The target is a YcfA family protein.

Target sequence: MPKLPAIEGDEFVKFLQKIGFEIIRTKGSHVRLKSKDGKYTTVPVHKNKILPKGLLRKIIREDLQIELNEFLRLYSDFKKGKK

Starting antibody Fv, each chain numbered sequentially: VH: EVQLQQSGPELVQPGASVKISCKTSGYTFTKHRVHWVKQSHGKSLEWIGGINPKNGKTSYKQSFKDKATLTVDKSSSTAYMELNSLTSEDSAVYYCATYSLTYWGQGTLVTVSA VL: DILLTQSPAILSVSPGERVSFSCRASQSVYDVLHWFQQRINGSPRLLIEYASLLASGIPSRFSGSGSGTDFTLTINSVESEDIADYYCQQGLDYPFTFGSGTKLEIK

Backbone model:
Amino acid sequence: MPKLPAIEGDEFVKFLQKIGFEIIRTKGSHVRLKSKDGKYTTVPVHKNKILPKGLLRKIIREDLQIELNEFLRLYSDFKKGKK
Amino acid sequence: EVQLQQSGPELVQPGASVKISCKTSGYTFTKHRVHWVKQSHGKSLEWIGGINPKNGKTSYKQSFKDKATLTVDKSSSTAYMELNSLTSEDSAVYYCATYSLTYWGQGTLVTVSA
Amino acid sequence: DILLTQSPAILSVSPGERVSFSCRASQSVYDVLHWFQQRINGSPRLLIEYASLLASGIPSRFSGSGSGTDFTLTINSVESEDIADYYCQQGLDYPFTFGSGTKLEIK
Repeated sequence: MPKLPAIEGDEFVKFLQKIGFEIIRTKGSHVRLKSKDGKYTTVPVHKNKILPKGLLRKIIREDLQIELNEFLRLYSDFKKGKK
Repeated sequence: EVQLQQSGPELVQPGASVKISCKTSGYTFTKHRVHWVKQSHGKSLEWIGGINPKNGKTSYKQSFKDKATLTVDKSSSTAYMELNSLTSEDSAVYYCATYSLTYWGQGTLVTVSA
Repeated sequence: DILLTQSPAILSVSPGERVSFSCRASQSVYDVLHWFQQRINGSPRLLIEYASLLASGIPSRFSGSGSGTDFTLTINSVESEDIADYYCQQGLDYPFTFGSGTKLEIK
């Protein structure tokens, strides 16, 4: 199984926006986002902090509803387009 | 508008099998896992497992691995759960749900006759 | 498996009173804790997702708070239609798990 990458919360929010999530509110360090088909997720954004791997895995599985390999491909494309 | 319509109640004998259907509409079937949940009379809810309709991959609670089999039919946007080797402990209402348990079917009562 | 402990088992209140339901997780679930209502003969109904986000169509008298291991569902002013069982559910890890529920009774 491929390993989950280490991703900071703010970078992950940008990735989610790229794939169609919109920020609907920020409360403290937590950013709430909604997909076009109505799925919510919440991402903690702390300066220079990596998302806990368990939370990242949950977001991919339950909020994105995709397999790890598909996530890795999308994230790789996001990282390339960021440059 | 997301709807999950389950098959009707089942009265079955011990040792038999039953297959419950969950017909979905109002969303793209392959984009959201379908989960199954058991509720015995007067008891809490117990997650059985889930299936990814895109690729058919399943996850099961360990206690249900030899009891339940989850499948899908993409052409009809329908998920199925088969329960085998039924005993009185399997008498319960069974639900399907999607969008990470946001939308639920109406439930299917399974009664295993004594 | 992540154990969810709900307390109390039964809440008995008068209409208009404020009531709170407690749910404690055996390990951190971050904010991936959801609340459901189940009326007699009904399917579970999502009330609160992600600890504090009110689900679509749910009256504003319902609210949720907490994170990590300690969570609260609150009904600000109980109405007779709120007679039901209430469950917390963690969506972080498989198997998904539910609390044993709190029954709300109206005097």

All structures and binding changes described here are computed predictions, not experimental observations.

## Mutant 1

Q: Heavy-chain R33 in CDR-H1 lies against target R61, hydrogen-bonds with R61 and Q65, and forms a salt bridge with E67. Does R33A cost us any binding?

A: Yes, a large loss is predicted, and the starting design remains the current lead. The mutant cannot be placed reliably on the target. Alanine probably lacks the reach and polarity this position needs.

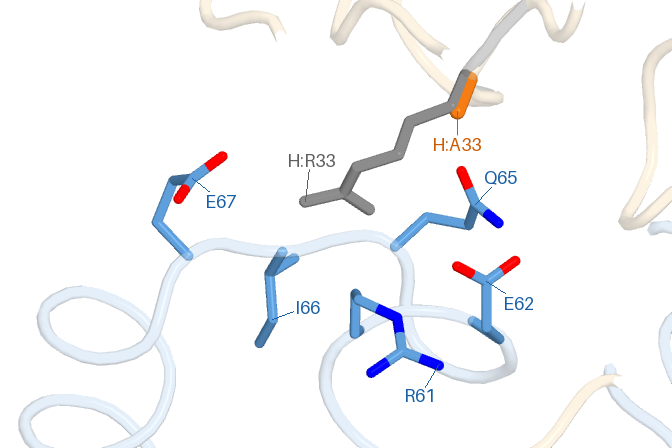
Heavy-chain R33A overlaid on the earlier pose, with the old side chain gray, the new one orange, and target R61, Q65 and E67 blue. These views use one predicted model apiece and draw its polar contacts as dashes; a bond that most other predictions lack is treated as absent in the text.

## Mutant 2

Q: Heavy-chain Y99 in CDR-H3 grazes target D37 and K39, while light-chain L53 in CDR-L2 rests on target Y40. Should Y99E/L53I go into affinity maturation?

A: No; predicted binding falls sharply, and the pair is dropped. No dependable pose emerges to explain why. An acid near target D37 or a reshaped contact with Y40 could be responsible.

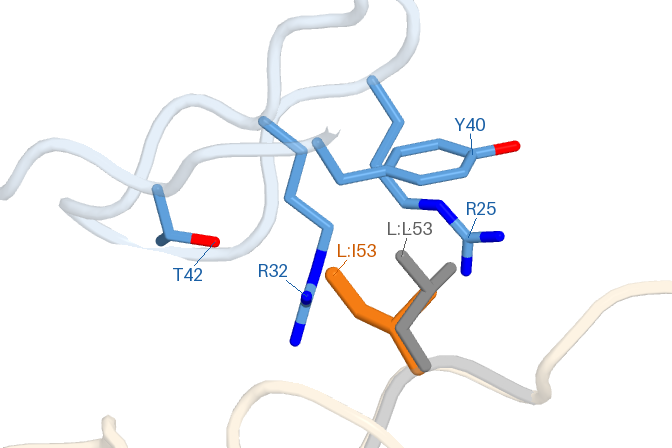
Light-chain L53I overlaid on the earlier pose, with target R25, R32, Y40 and T42.

## Mutant 3

Q: Heavy-chain Y99 skims target D37 and K39, and light-chain F96 in CDR-L3 sits against target E62. With Y99N/F96L, would the complex be more or less stable?

A: Less stable, by prediction, so the current lead stands. Heavy-chain N99 hydrogen-bonds to the backbone of target E62, but light-chain L96 makes no lasting contact. Neighboring interactions with E62 rearrange, perhaps unfavorably, though neither substitution can be blamed alone.

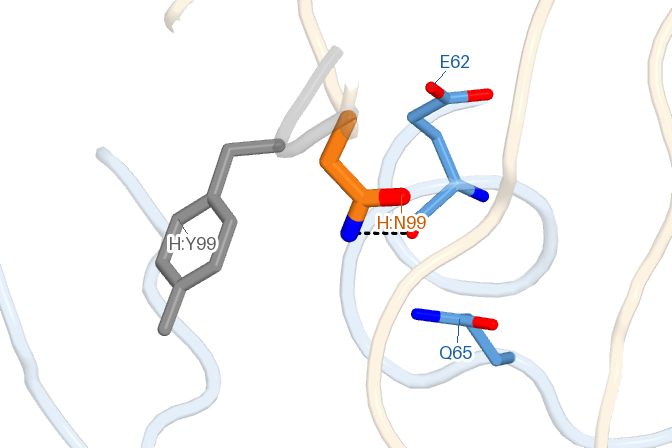
Heavy-chain Y99N near target E62 and Q65, with the old binder overlaid on the new pose.

## Mutant 4

Q: Heavy-chain H32 in CDR-H1 hydrogen-bonds to target D37, and light-chain Y30 in CDR-L1 covers target P52 and L55. Where does H32F/Y30F stand against the current lead?

A: Behind it in predicted binding, so neither is kept. Heavy-chain F32 leans on target G38 and K39, while light-chain F30 keeps the old contacts and adds target G54. Extra packing may not repay the lost hydrogen bond, but the two effects are not separated.

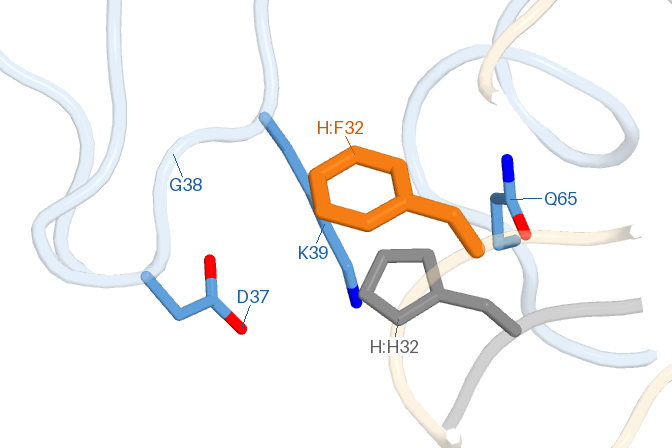
Heavy-chain H32F with target D37, G38, K39 and Q65.

## Mutant 5

Q: Heavy-chain K31 in CDR-H1 just reaches target Q65. Light-chain Y50 in CDR-L2 nestles against target Y40, T41 and K58, hydrogen-bonding to K58, D63 and the Y40 backbone. Does K31S/Y50R cost us any binding?

A: No, it gains predicted binding and becomes the current lead. Heavy-chain S31 meets target K39 and bonds to Q65 through its own backbone. Light-chain R50 hydrogen-bonds to the backbone of target T42, although it lies near the similarly charged K58. The new polar contacts may outweigh those lost, but the credit belongs to the pair.

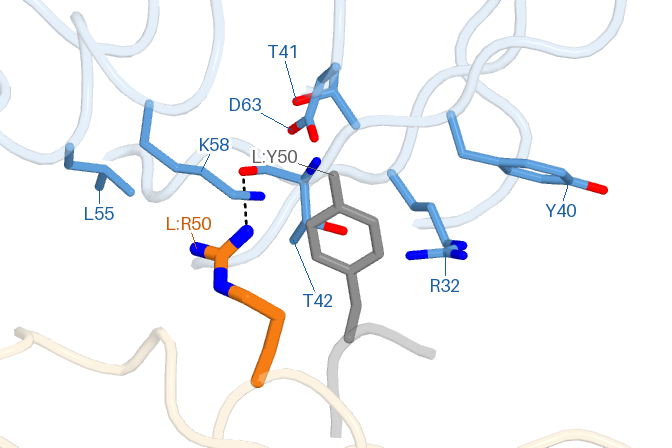
Light-chain Y50R with target Y40, T42, K58 and D63.

## Mutant 6

Q: Light-chain Y30 now lies over target P52, G54 and L55. Should Y30E go into affinity maturation?

A: Yes; it is predicted to boost binding and joins the current lead. Glutamate still touches target P52 and G54 and adds hydrogen bonds to the backbones of G54 and L55. These sit at the start of a helix, where free backbone NH groups likely welcome a carboxylate.

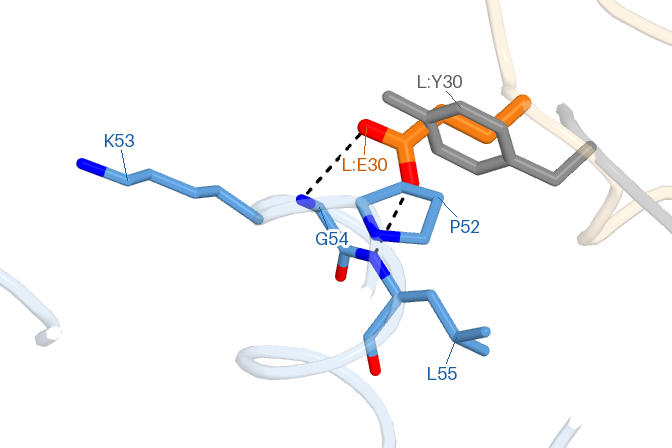
Light-chain Y30E with target P52, K53, G54 and L55.

## Mutant 7

Q: Heavy-chain R33 engages target R61 and Q65, and light-chain E30 bonds to target G54 and L55. Would R33S/E30L make the complex more or less stable?

A: Less stable in the model, and the pair is set aside. Heavy-chain S33 bonds to target Q65 but leaves R61. Light-chain L30 covers the start of the helix without hydrogen-bonding to it. Either loss could explain the decline.

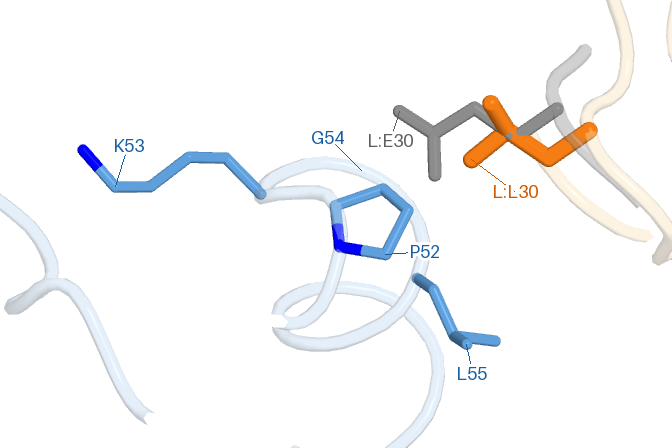
Light-chain E30L with target P52, K53, G54 and L55.

## Mutant 8

Q: Heavy-chain S100 in CDR-H3 only brushes target K58 and E62. Where does S100R stand relative to the current lead?

A: About level in predicted binding, and it is not adopted. Arginine reaches the backbone of target Y40 and forms a salt bridge with D63. Repulsion from target K58 may cancel those gains.

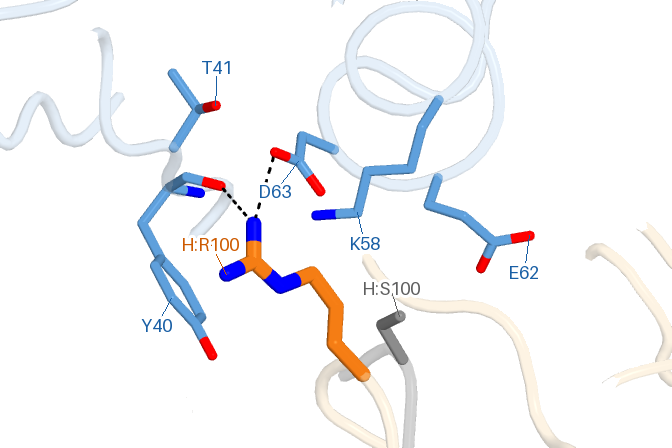
Heavy-chain S100R with target Y40, K58, E62 and D63.

## Mutant 9

Q: Heavy-chain S31 bonds to target D37 and Q65 and touches K39. Light-chain Y94 in CDR-L3 lies against target R61 and E62, hydrogen-bonding to the latter. Does S31G/Y94R cost us any binding?

A: Yes, the predicted loss is large, so the current lead stays. Heavy-chain G31 gives up the bonds to target D37. Light-chain R94 pairs with target E62 but brings positive charge close to R61. Lost bonds and repulsion may both contribute.

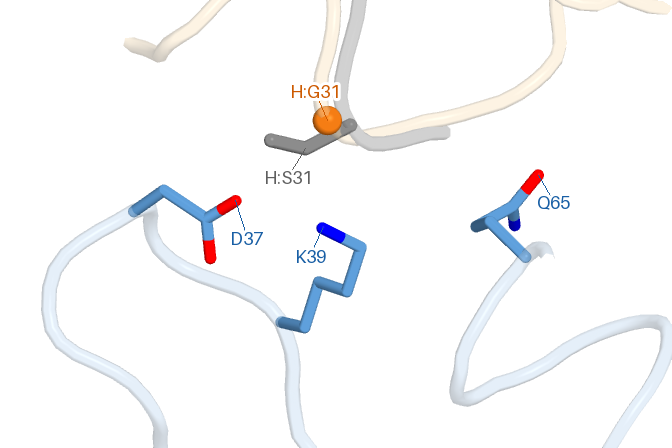
Heavy-chain S31G with target D37, K39 and Q65.

## Mutant 10

Q: Heavy-chain R33 rests against target R61 and Q65, with a hydrogen bond to each. Should R33H go into affinity maturation?

A: Yes; computed binding improves, making this the current lead. Histidine settles against target E62 and Q65, and the heavy-chain S31 backbone switches its bond from target Q65 to K39. A compact polar side chain may fit better here than a long, charged one beside target R61.

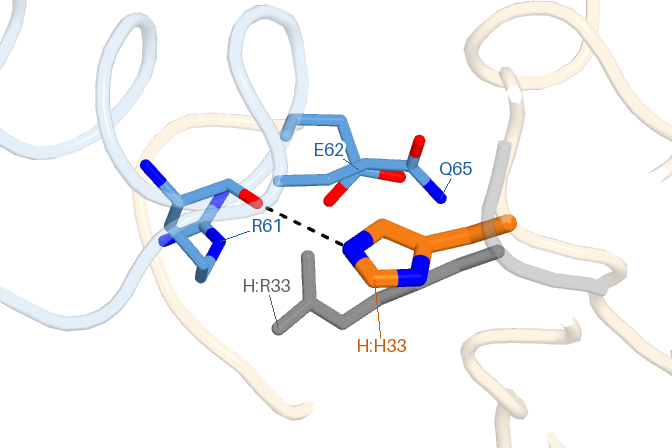
Heavy-chain R33H with target R61, E62 and Q65.

## Mutant 11

Q: Heavy-chain Y99 now sits against target Y40, and the backbone of light-chain G91 in CDR-L3 bonds to target R61. With Y99W/G91R, would the complex be more or less stable?

A: Much less stable, by prediction, and the pair is discarded. Both contacts survive, and light-chain R91 adds a salt bridge with target E62. However, heavy-chain S31 loses bonds to target D37 and K39, suggesting that the added bulk shifts the fit.

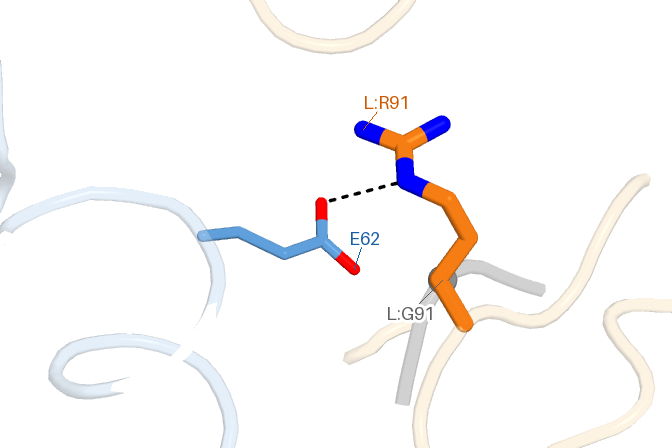
Light-chain G91R with target E62.

## Mutant 12

Q: Heavy-chain S31 hydrogen-bonds to the side chain and backbone of target D37, and to K39. Where does S31L stand against the current lead?

A: Behind it in modelled binding, so serine stays. Leucine spreads over target D37, G38 and K39 without those bonds. A nonpolar side chain seems a poor replacement for a hydroxyl beside aspartate.

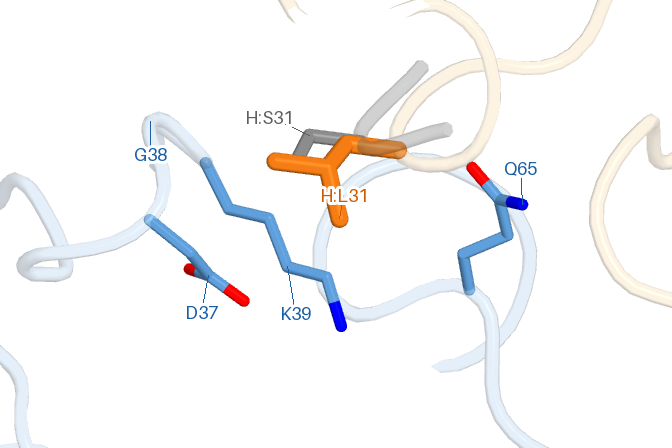
Heavy-chain S31L with target D37, G38, K39 and Q65.

## Mutant 13

Q: Heavy-chain T30 in CDR-H1 makes only glancing contact with target K39 and Q65. Does T30Q cost us any binding?

A: No cost; predicted binding holds, and the current lead is unchanged. Glutamine stays just as peripheral, which probably explains why it matters little.

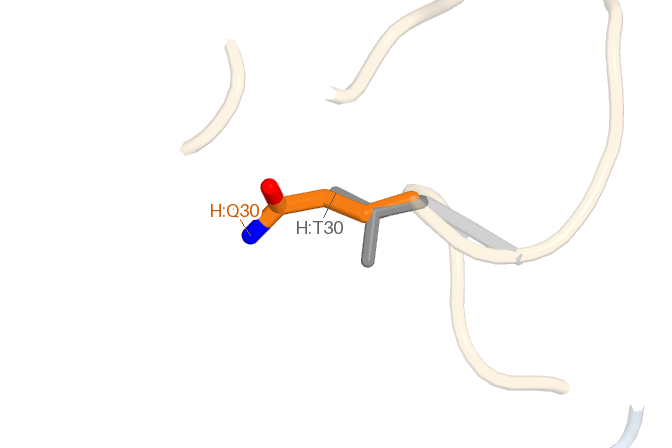
Heavy-chain T30Q, with no target residue near enough to draw.

## Mutant 14

Q: Heavy-chain S31 bonds to target D37 and K39, and the light-chain G91 backbone bonds to target R61. Should S31G/G91D go into affinity maturation?

A: No; it is expected to undermine binding and is left out. Light-chain D91 keeps the backbone bond and adds a salt bridge with target K58, while heavy-chain G31 hardly meets the target. The lost serine bonds may outweigh the new charge pair.

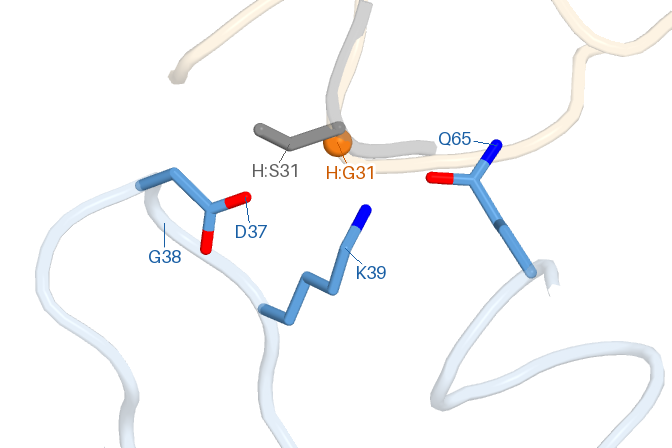
Heavy-chain S31G with target D37, G38, K39 and Q65.

## Mutant 15

Q: Heavy-chain Y99 leans on target Y40. Would Y99I make the complex more or less stable?

A: About equally stable in the model, so tyrosine is retained. Isoleucine makes no consistent target contact, suggesting that the aromatic contact contributes little or that a new bond from heavy-chain H33 to target E62 compensates.

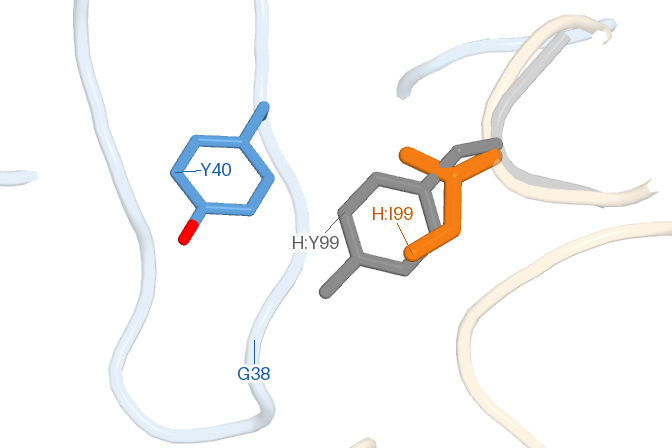
Heavy-chain Y99I with target G38 and Y40.

## Mutant 16

Q: Heavy-chain S31 holds target D37 and K39 through hydrogen bonds. Where does S31G alone stand relative to the current lead?

A: Behind it in predicted binding, so serine stays. Glycine only skims target D37, K39 and Q65, and no other contacts change. This points to the serine's bonds as valuable, though added loop flexibility could also matter.

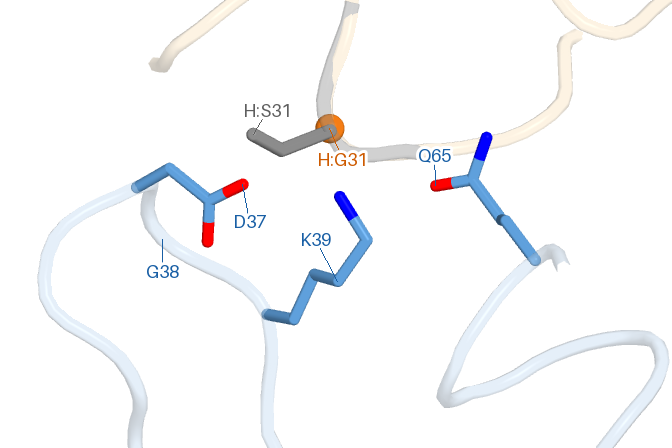
Heavy-chain S31G beside target D37, G38, K39 and Q65.

## Mutant 17

Q: Light-chain F96 now only grazes target R61 and E62. Does F96L alone cost us any binding?

A: No; computed binding is about the same, and the current lead is kept. Leucine brushes only target R61. With so little contact, the aromatic ring appears dispensable in this design.

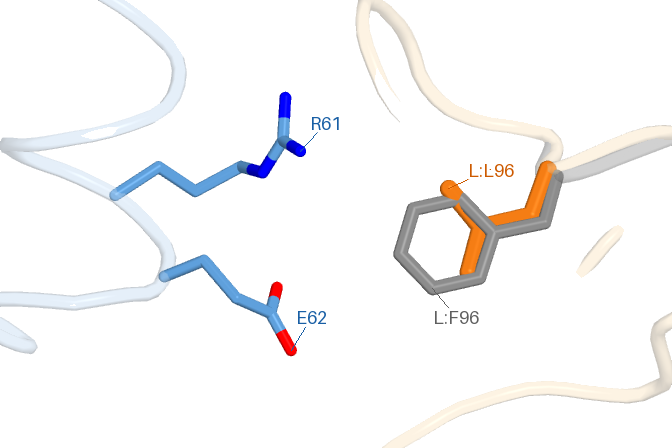
Light-chain F96L with target R61 and E62.

## Mutant 18

Q: Heavy-chain H33 sits against target E62 and Q65. Should H33N go into affinity maturation?

A: It is optional; predicted binding seems unaffected, and histidine stays. Asparagine hydrogen-bonds to both target residues and still lies against E62, so another medium-sized polar side chain apparently serves as well.

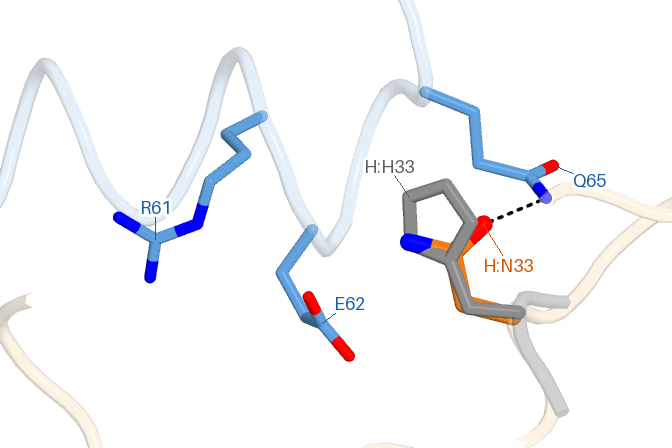
Heavy-chain H33N with target R61, E62 and Q65.

## The final design

The best design is mutant 10, carrying heavy-chain K31S/R33H and light-chain Y30E/Y50R. It is predicted to bind far better than the starting antibody, and its interface is modelled with confidence.

Final sequence: VH: EVQLQQSGPELVQPGASVKISCKTSGYTFTSHHVHWVKQSHGKSLEWIGGINPKNGKTSYKQSFKDKATLTVDKSSSTAYMELNSLTSEDSAVYYCATYSLTYWGQGTLVTVSA VL: DILLTQSPAILSVSPGERVSFSCRASQSVEDVLHWFQQRINGSPRLLIERASLLASGIPSRFSGSGSGTDFTLTINSVESEDIADYYCQQGLDYPFTFGSGTKLEIK

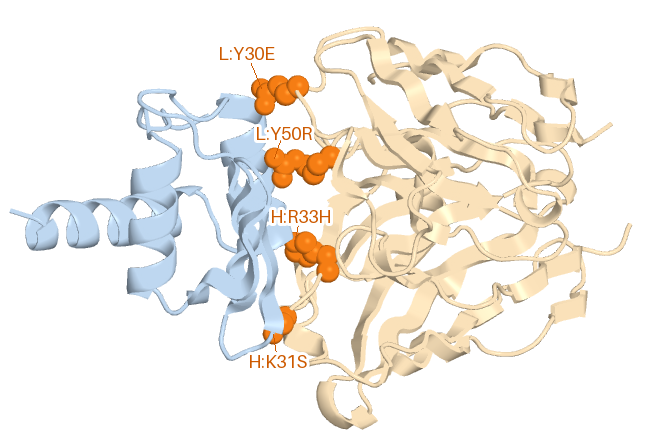
The whole final complex, with the target pale blue, the binder pale orange, and side chains that differ from the start as orange spheres.

## What this target wants

The predictions favor well-placed polar side chains at three positions. Light-chain 30 does best with glutamate, which bonds to the helix backbone at target G54 and L55. Heavy-chain 31 prefers serine, bonding to target D37, over leucine or glycine. Heavy-chain 33 favors histidine or asparagine against target E62 and Q65.

Around these, the modelled interface uses heavy-chain H32 at target G38, light-chain R50 at target T42, and light-chain Y94 at target R61 and E62. These positions change only in pairs, so their individual worth is less certain. Heavy-chain T30Q, Y99I and S100R and light-chain F96L are tolerated without predicted gain.

The predictions argue against alanine at heavy-chain 33 and against trading hydrogen bonds for nonpolar contact in CDR-H1. They also suggest caution with new charges at light-chain 91 and 94: every paired mutant carrying one gains a salt bridge yet loses predicted binding.